Q: What surface of the target does this binder cover?

A: The target is a DUF3892 domain-containing protein from Pseudomonadota. The binder, a 94-residue minibinder, lies along one of its strands and covers the neighbouring loops and the end of a helix.

Q: The target sequence is: MSDYQITAIRPDGNDTDRRIDAVQINGTLFPIDRVIGWIQSGEHRFWVLAQARSVWVMVGRHTQSGRYYLTTEGDGFPPNNLLNLPRV

The starting binder is: GISEEQKREVRRLREELRKATIKVARELGLSEFTSRFVAKLFVALIGLEAYKHEKGLLIDEQEPVLPSGVSDEQKEKLLKVYREALEEARKILQ

Here is the predicted structure of the unmutated complex.
């Protein structure tokens, strides 16, 4: 099991719901479904820097659509520190 | 938005949830790391619920996805704690 930093995101076009298509890890973009799979399997953990602190990347699920998404631990305002990362 | 009183009540609820989740996870035999991780995840999703109310965003059902080292029986017991907190959060936020 390895821990990796996510350093940037690719937003998901005009879709504002969740709303990340891919994340950058060690200079490489990965689709979020790949990262979600690694978290769910326990194979890898991911973190981001937010306000000079490392926070874990976590998985949530929209119960009506069944879609999974990435979020972060935090105090909830803003609730998802991934959205504050640089865009690529 | 939501009022300052609602924000205070949600912060109180989140602290109670953190403690309850850690207690239940420890009783289930989960590691200290996993117990705190699950508590952080639960607290984060209650924060998201409050944020959606604050900003007037569409409120869809959200649920935490627990890590792989947690059995299905353990997940169900932990998720019960989360669901009770979510119901209380909704009462505060209405």
């Amino acid at each position: 099991m390895s821990d990796y930093q996510i350093t940037a995101i690719r937003p998901d076009g005009n879709d504002t719901d969740r709303r990340i298509d891919a994340v950058q890890i060690n200079g490489t973009l990965f689709p979020i479904d790949r990262v979600i799979g690694w978290i769910q399997s326990g194979e890898h953990r991911f973190w981001v820097l937010a306000q000079a602190r490392s926070v874990w990347v976590m998985v949530g699920r929209h119960t009506q659509s069944g879609r999974y998404y990435l979020t972060t631990e935090g105090d909830g305002f803003p609730p998802n520190n991934l959205l504050n990362l640089p865009r690529v | 938005g939501i009022s300052e009183e609602q924000k205070r009540e949600v912060r109180r609820l989140r602290e109670e949830l953190r403690k309850a989740t850690i207690k239940v996870a420890r009783e289930l035999g989960l590691s200290e790391f996993t117990s705190r991780f699950v508590a952080k995840l639960f607290v984060a999703l209650i924060g998201l619920e409050a944020y959606k109310h604050e900003k007037g965003l569409l409120i869809d059902e959200q649920e935490p996805v627990l890590p792989s080292g947690v059995s299905d029986e353990q997940k169900e017991k932990l998720l019960k704690v989360y669901r009770e907190a979510l119901e209380e959060a909704r009462k505060i936020l209405q």

How are its variants judged?

A: Every structure and outcome here comes from computation, with nothing measured at the bench. Each design is built on and compared with the reference, the best design so far.

Q: What do the binder substitutions F37->N and E63->R do together?

A: Predicted affinity falls sharply. In the reference, F37 on the second helix rests against target W56 and M58, while E63 on the binder's short strand forms a salt bridge with target R61. Losing an aromatic ring and bringing two positive charges together could both hurt, but the variant has no reliable pose and the effects cannot be separated.

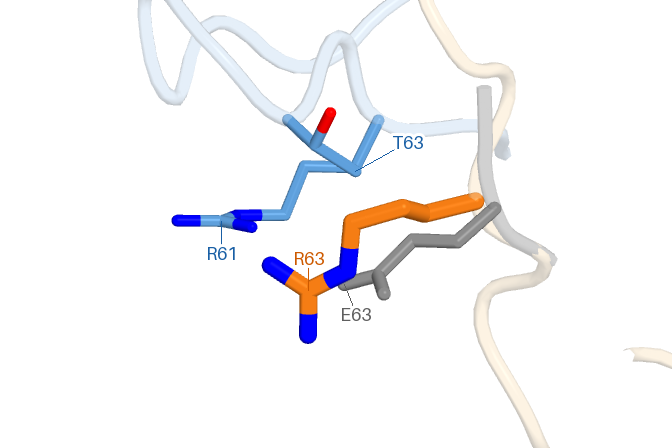
E63->R, overlaid on the reference pose, with the old side chain gray, the new one orange, and target R61 and T63 blue. In every panel, a dashed line is a polar contact in that particular model; a bond that most other predictions lack is treated as absent in the text.

Q: What about V65->I?

A: It is predicted to bind far more weakly. This loop valine makes a backbone hydrogen bond with target V59 and nestles among Q40, V59, G60 and Y68. With isoleucine the binder cannot be placed confidently, suggesting little room for another methyl group.

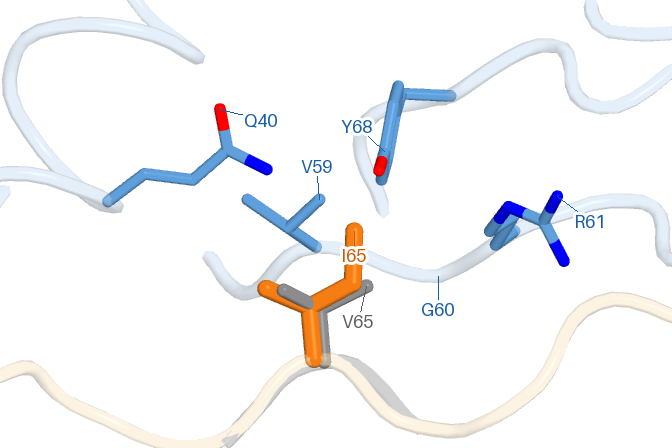
V65->I, overlaid on the reference pose, with target Q40, V59, G60, R61 and Y68.

Q: And G69->V?

A: This design outperforms the start in silico and becomes the reference. Neither residue at this loop position holds a target contact, but the neighbours shift. Binder L66 and S68 gain hydrogen bonds to target Q40, while S68 loses its bond to target G42, V65 its packing with Q40, and F37 its packing with W56. Valine may restrict a flexible loop to a more useful shape.

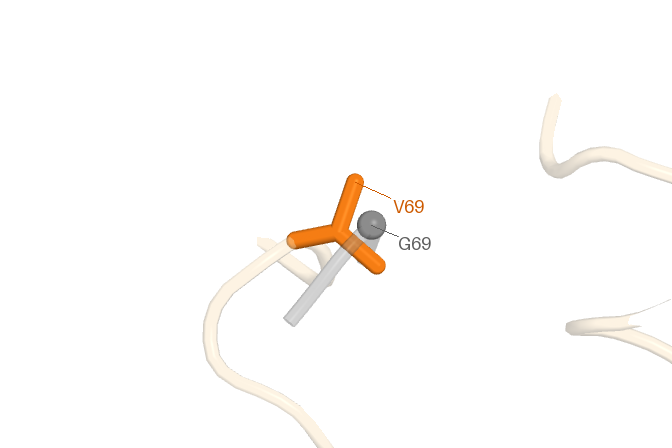
G69->V, with no target residue close enough to show.

Q: How does Q62->F fare?

A: It is predicted to destabilize the complex severely. Q62, on the binder's strand, lies against target H62 and Y69 and hydrogen-bonds to both. Phenylalanine is bulkier and its ring cannot make those bonds, which may be why no dependable pose emerges.

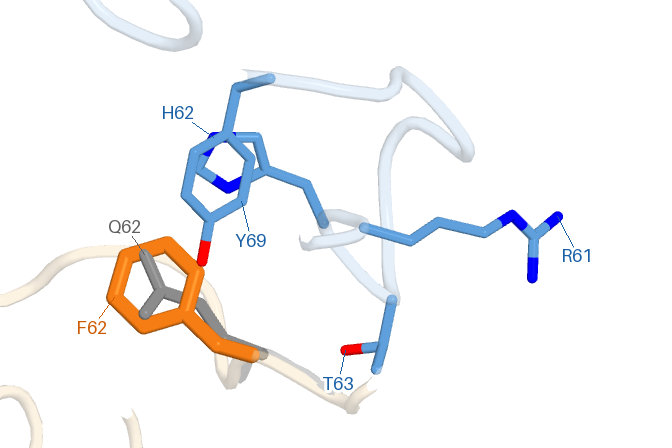
Q62->F beside target R61, H62, T63 and Y69.

Q: What happens with I2->R?

A: The design underperforms badly in silico. I2, near the binder's N-terminus, has no persistent target contact, and the variant's placement is uncertain. The contacts do not explain this result.

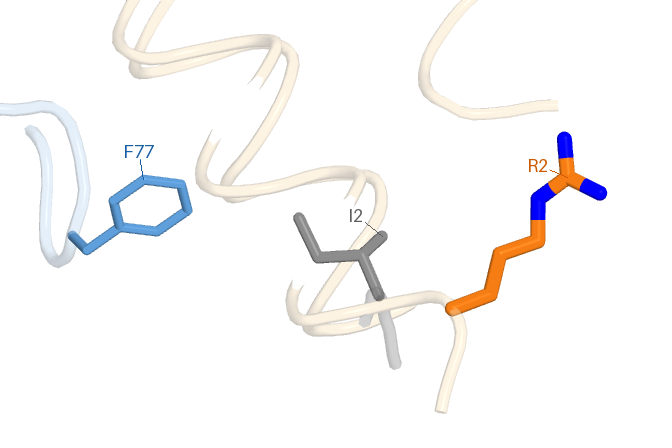
I2->R, overlaid on the reference pose, with target F77.

Q: And R11->A, in the first helix?

A: Predicted affinity drops steeply, and no clear binding arrangement remains. R11 has no regular partner on the target, so direct contacts offer no explanation. A role in the binder's fold or overall charge is possible.

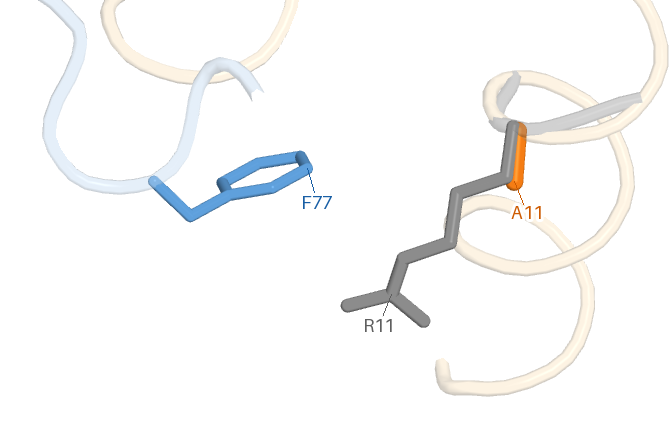
R11->A, overlaid on the reference pose, with target F77.

Q: What does K40->M do?

A: Much weaker binding is predicted. K40, on the second helix, lies against target E73 and forms a salt bridge with it. Methionine keeps a long side chain but drops the charge, so the lost pairing plausibly accounts for the binder no longer settling into place.

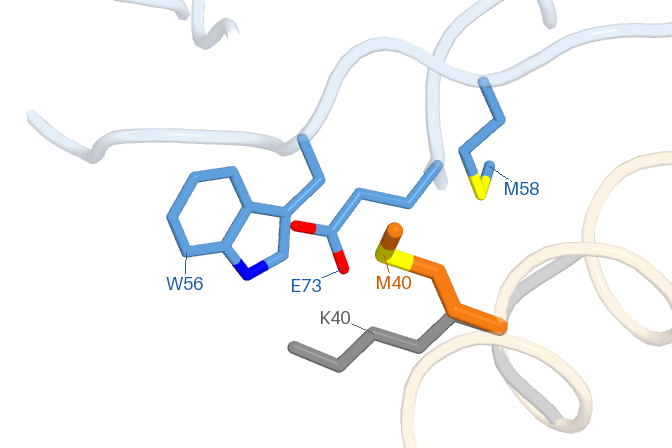
K40->M, overlaid on the reference pose, with target W56, M58 and E73.

Q: What about G47->H, further along that helix?

A: It underperforms the reference by a wide margin in silico. G47 has no consistent target contact, and the variant gives no trustworthy pose. Histidine may fit poorly beside the nearby target loop, though the contacts do not establish that.

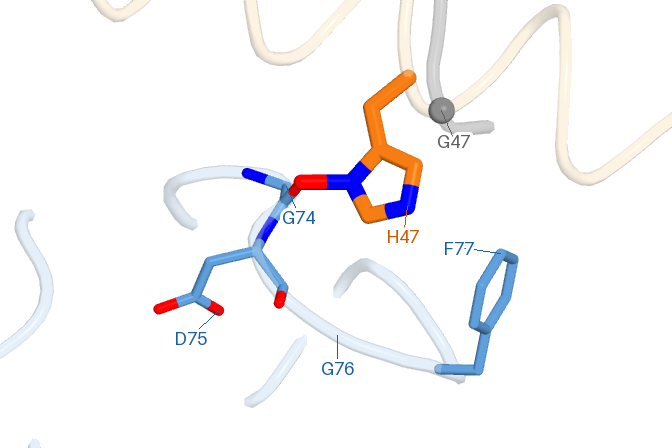
G47->H near target G74, D75, G76 and F77.

Q: How does I59->G compare?

A: It is predicted to bind more tightly, so it joins G69->V in the reference. Neither isoleucine nor glycine engages the target steadily, leaving the gain unexplained by contacts. The position is in the loop leading to the binder's strand, where extra backbone freedom might help that strand align.

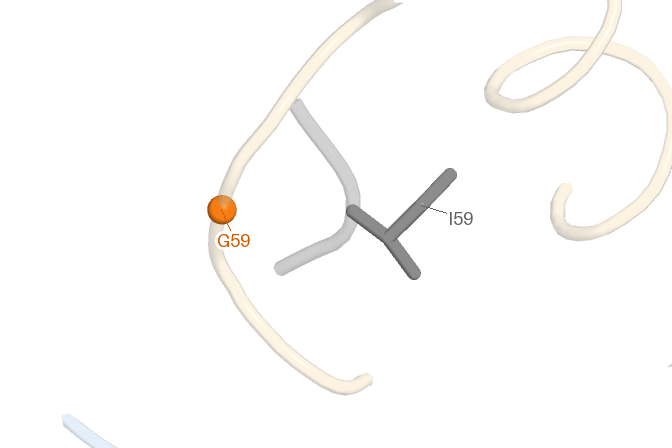
I59->G, with no target residue near enough to draw.

Q: What comes of L41->M with L66->K?

A: The pair is predicted to destabilize the complex greatly, leaving its geometry unresolved. In the reference, L41 on the second helix touches target M58, and L66 in the loop hydrogen-bonds through its backbone to target Q40. Methionine might disturb the packing, or lysine the loop, but neither is tested alone.

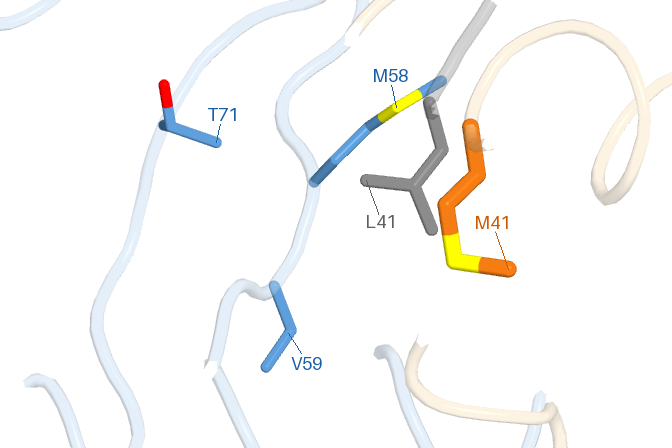
L41->M with target M58, V59 and T71.

Q: And L48->I with S68->N?

A: Predicted affinity rises, and both substitutions enter the reference. On the second helix, I48 sits against target P79 as leucine does. In the loop, N68 keeps serine's hydrogen bonds to the backbone of target Q40 and adds packing against that residue. A closer fit at the end of the target helix is a plausible reason, though either substitution could be responsible.

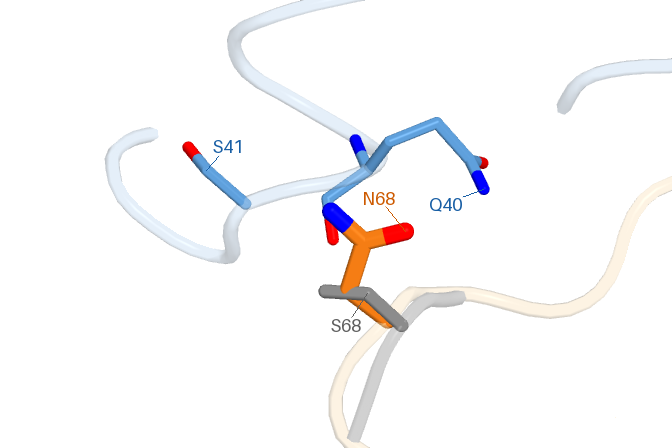
S68->N beside target Q40 and S41.

Q: What does F37->R do?

A: This design is predicted to bind much more weakly. In the current reference, F37 lies against both target W56 and M58, whereas arginine yields no credible pose. A charged group probably suits this nonpolar patch poorly, which is consistent with the earlier design carrying polar asparagine here.

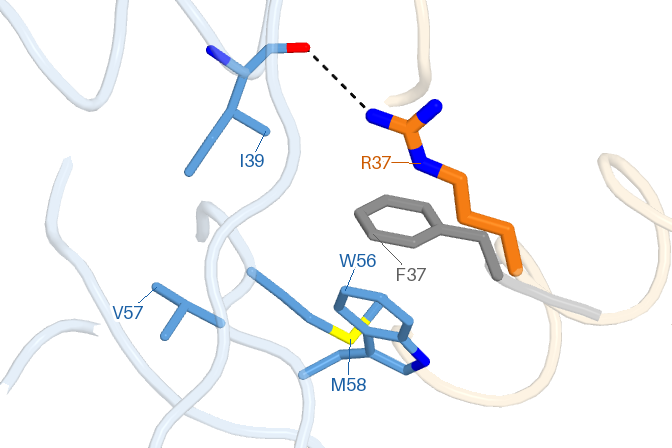
F37->R with target I39, W56, V57 and M58.

Q: How about I48->S?

A: Predicted affinity is essentially unchanged, and the reference keeps I48. Serine only grazes target P79, where isoleucine packs against it. That contact therefore seems to contribute little from this position.

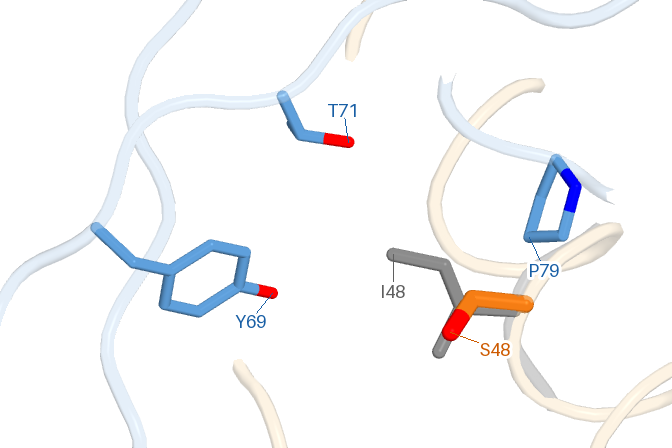
I48->S with target Y69, T71 and P79.

Q: And G47->I?

A: It performs on a par with the reference in silico and is not carried forward. G47 now just brushes target P79, while isoleucine reaches target D75. Elsewhere, binder R14 loses its hydrogen bond to target G74, binder R18 its salt bridge with E73, and binder K40 its packing with W56. Gains and losses may cancel. Since isoleucine fits, size alone is unlikely to explain the histidine result, although that comes from an earlier reference.

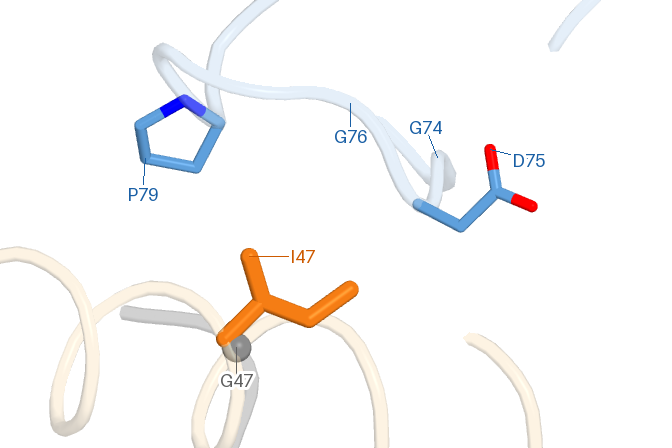
G47->I with target G74, D75, G76 and P79.

Q: What happens with Y51->R?

A: Predicted affinity falls. Y51, late in the second helix, spreads across target F77, P78 and P79, whereas arginine meets G76 instead. The same contacts of binder R14, R18 and K40 disappear as with G47->I. Because that design holds level, the likelier cause is losing an aromatic ring well suited to phenylalanine and proline surfaces.

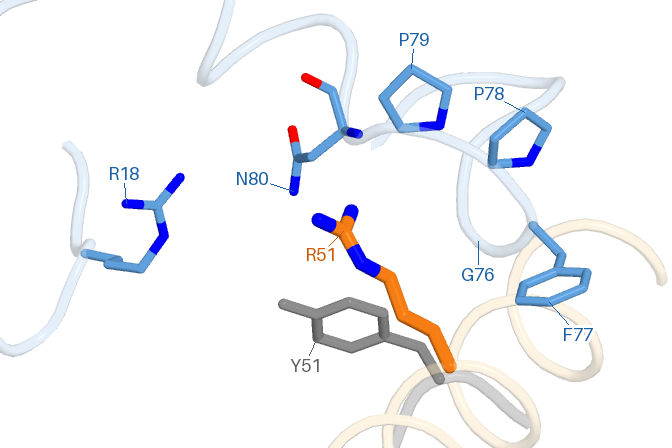
Y51->R with target R18, G76, F77, P78, P79 and N80.

Q: What about Y51->M together with E63->I?

A: The combination underperforms heavily in silico. M51 retains target P79 but gives up F77 and P78. I63 keeps the backbone hydrogen bond to target R61 and touches R61 and T63, but cannot form the salt bridge. Binder R18 and V43 also lose contact with target E73, and binder K40 with W56. Both the missing ring and the missing charge may matter, in unknown proportions.

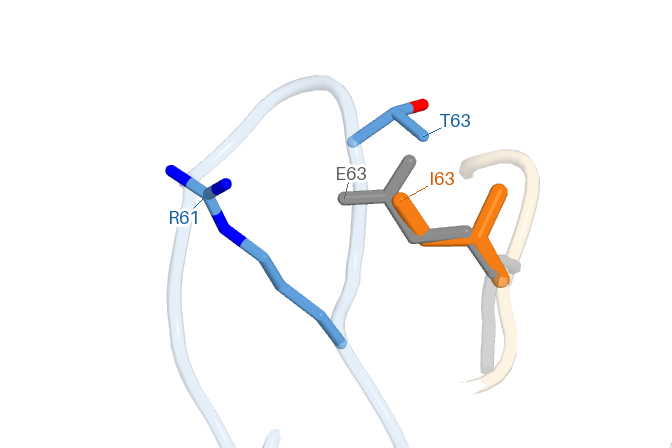
E63->I beside target R61 and T63.

Q: How does L41->M fare with P67->H?

A: Far weaker binding is predicted, with no well-defined pose. In the reference, L41 rests on target M58, and P67 only skims target I39 and Q40, though its rigid ring may shape the binder's loop. Both designs containing L41->M fare very poorly, which casts suspicion on it without isolating it.

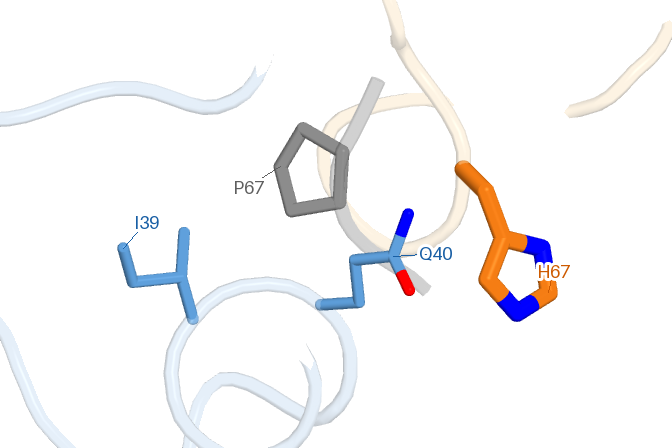
P67->H near target I39 and Q40.

Q: And F33->L?

A: It is predicted to destabilize the complex strongly. F33, early in the second helix, lies against target R45 and W56, while the leucine variant cannot be positioned reliably. Leucine is also hydrophobic, so this site seems to need the reach or flat face of a ring, which suits both arginine and tryptophan.

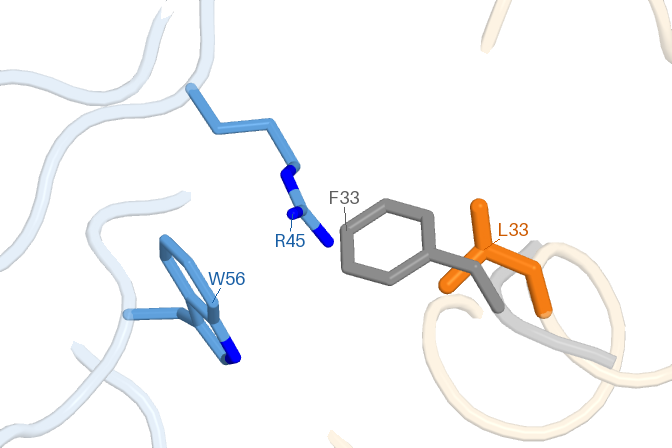
F33->L with target R45 and W56.

Q: Which design ranks highest overall?

A: The one carrying L48->I, I59->G, S68->N and G69->V. It far outperforms the start in silico, and its interface is predicted with confidence.

Its sequence is: GISEEQKREVRRLREELRKATIKVARELGLSEFTSRFVAKLFVALIGIEAYKHEKGLLGDEQEPVLPNVVSDEQKEKLLKVYREALEEARKILQ

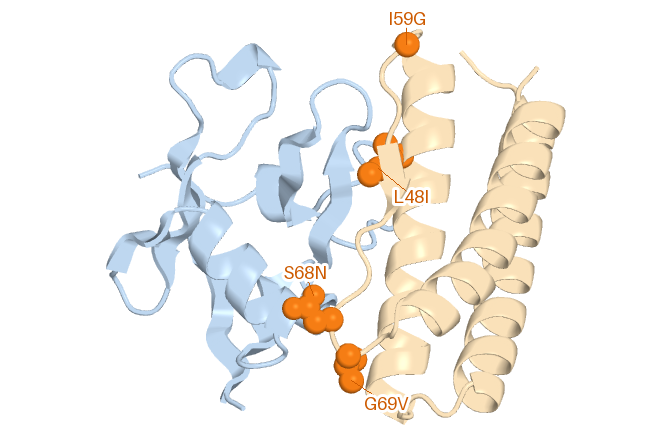
The whole complex, with the target pale blue, the binder pale orange, and the side chains that differ from the start as orange spheres.

Q: What does this target want from a binder?

A: Along the binder's second helix, the predictions favor phenylalanines at 33 and 37 against target R45, W56 and M58, and tyrosine at 51 against target F77 to P79. They also favor lysine at 40 and, less certainly, leucine at 41. Position 48 is tolerant, and 47 accepts glycine or isoleucine.

Along the target's strand, they favor backbone pairing from binder E61, E63 and V65, with a hydrogen-bonding glutamine at 62, a compact valine at 65, and probably an acidic residue at 63 facing target R61. In the flanking binder loops, they favor glycine at 59, valine at 69, and possibly asparagine at 68 against target Q40.

They argue against replacing the interface aromatics with charged or smaller side chains, removing the charge at 40, enlarging 65, or placing phenylalanine at 62 or histidine at 47. They also favor keeping binder I2 and R11, even though neither has a lasting contact with the target.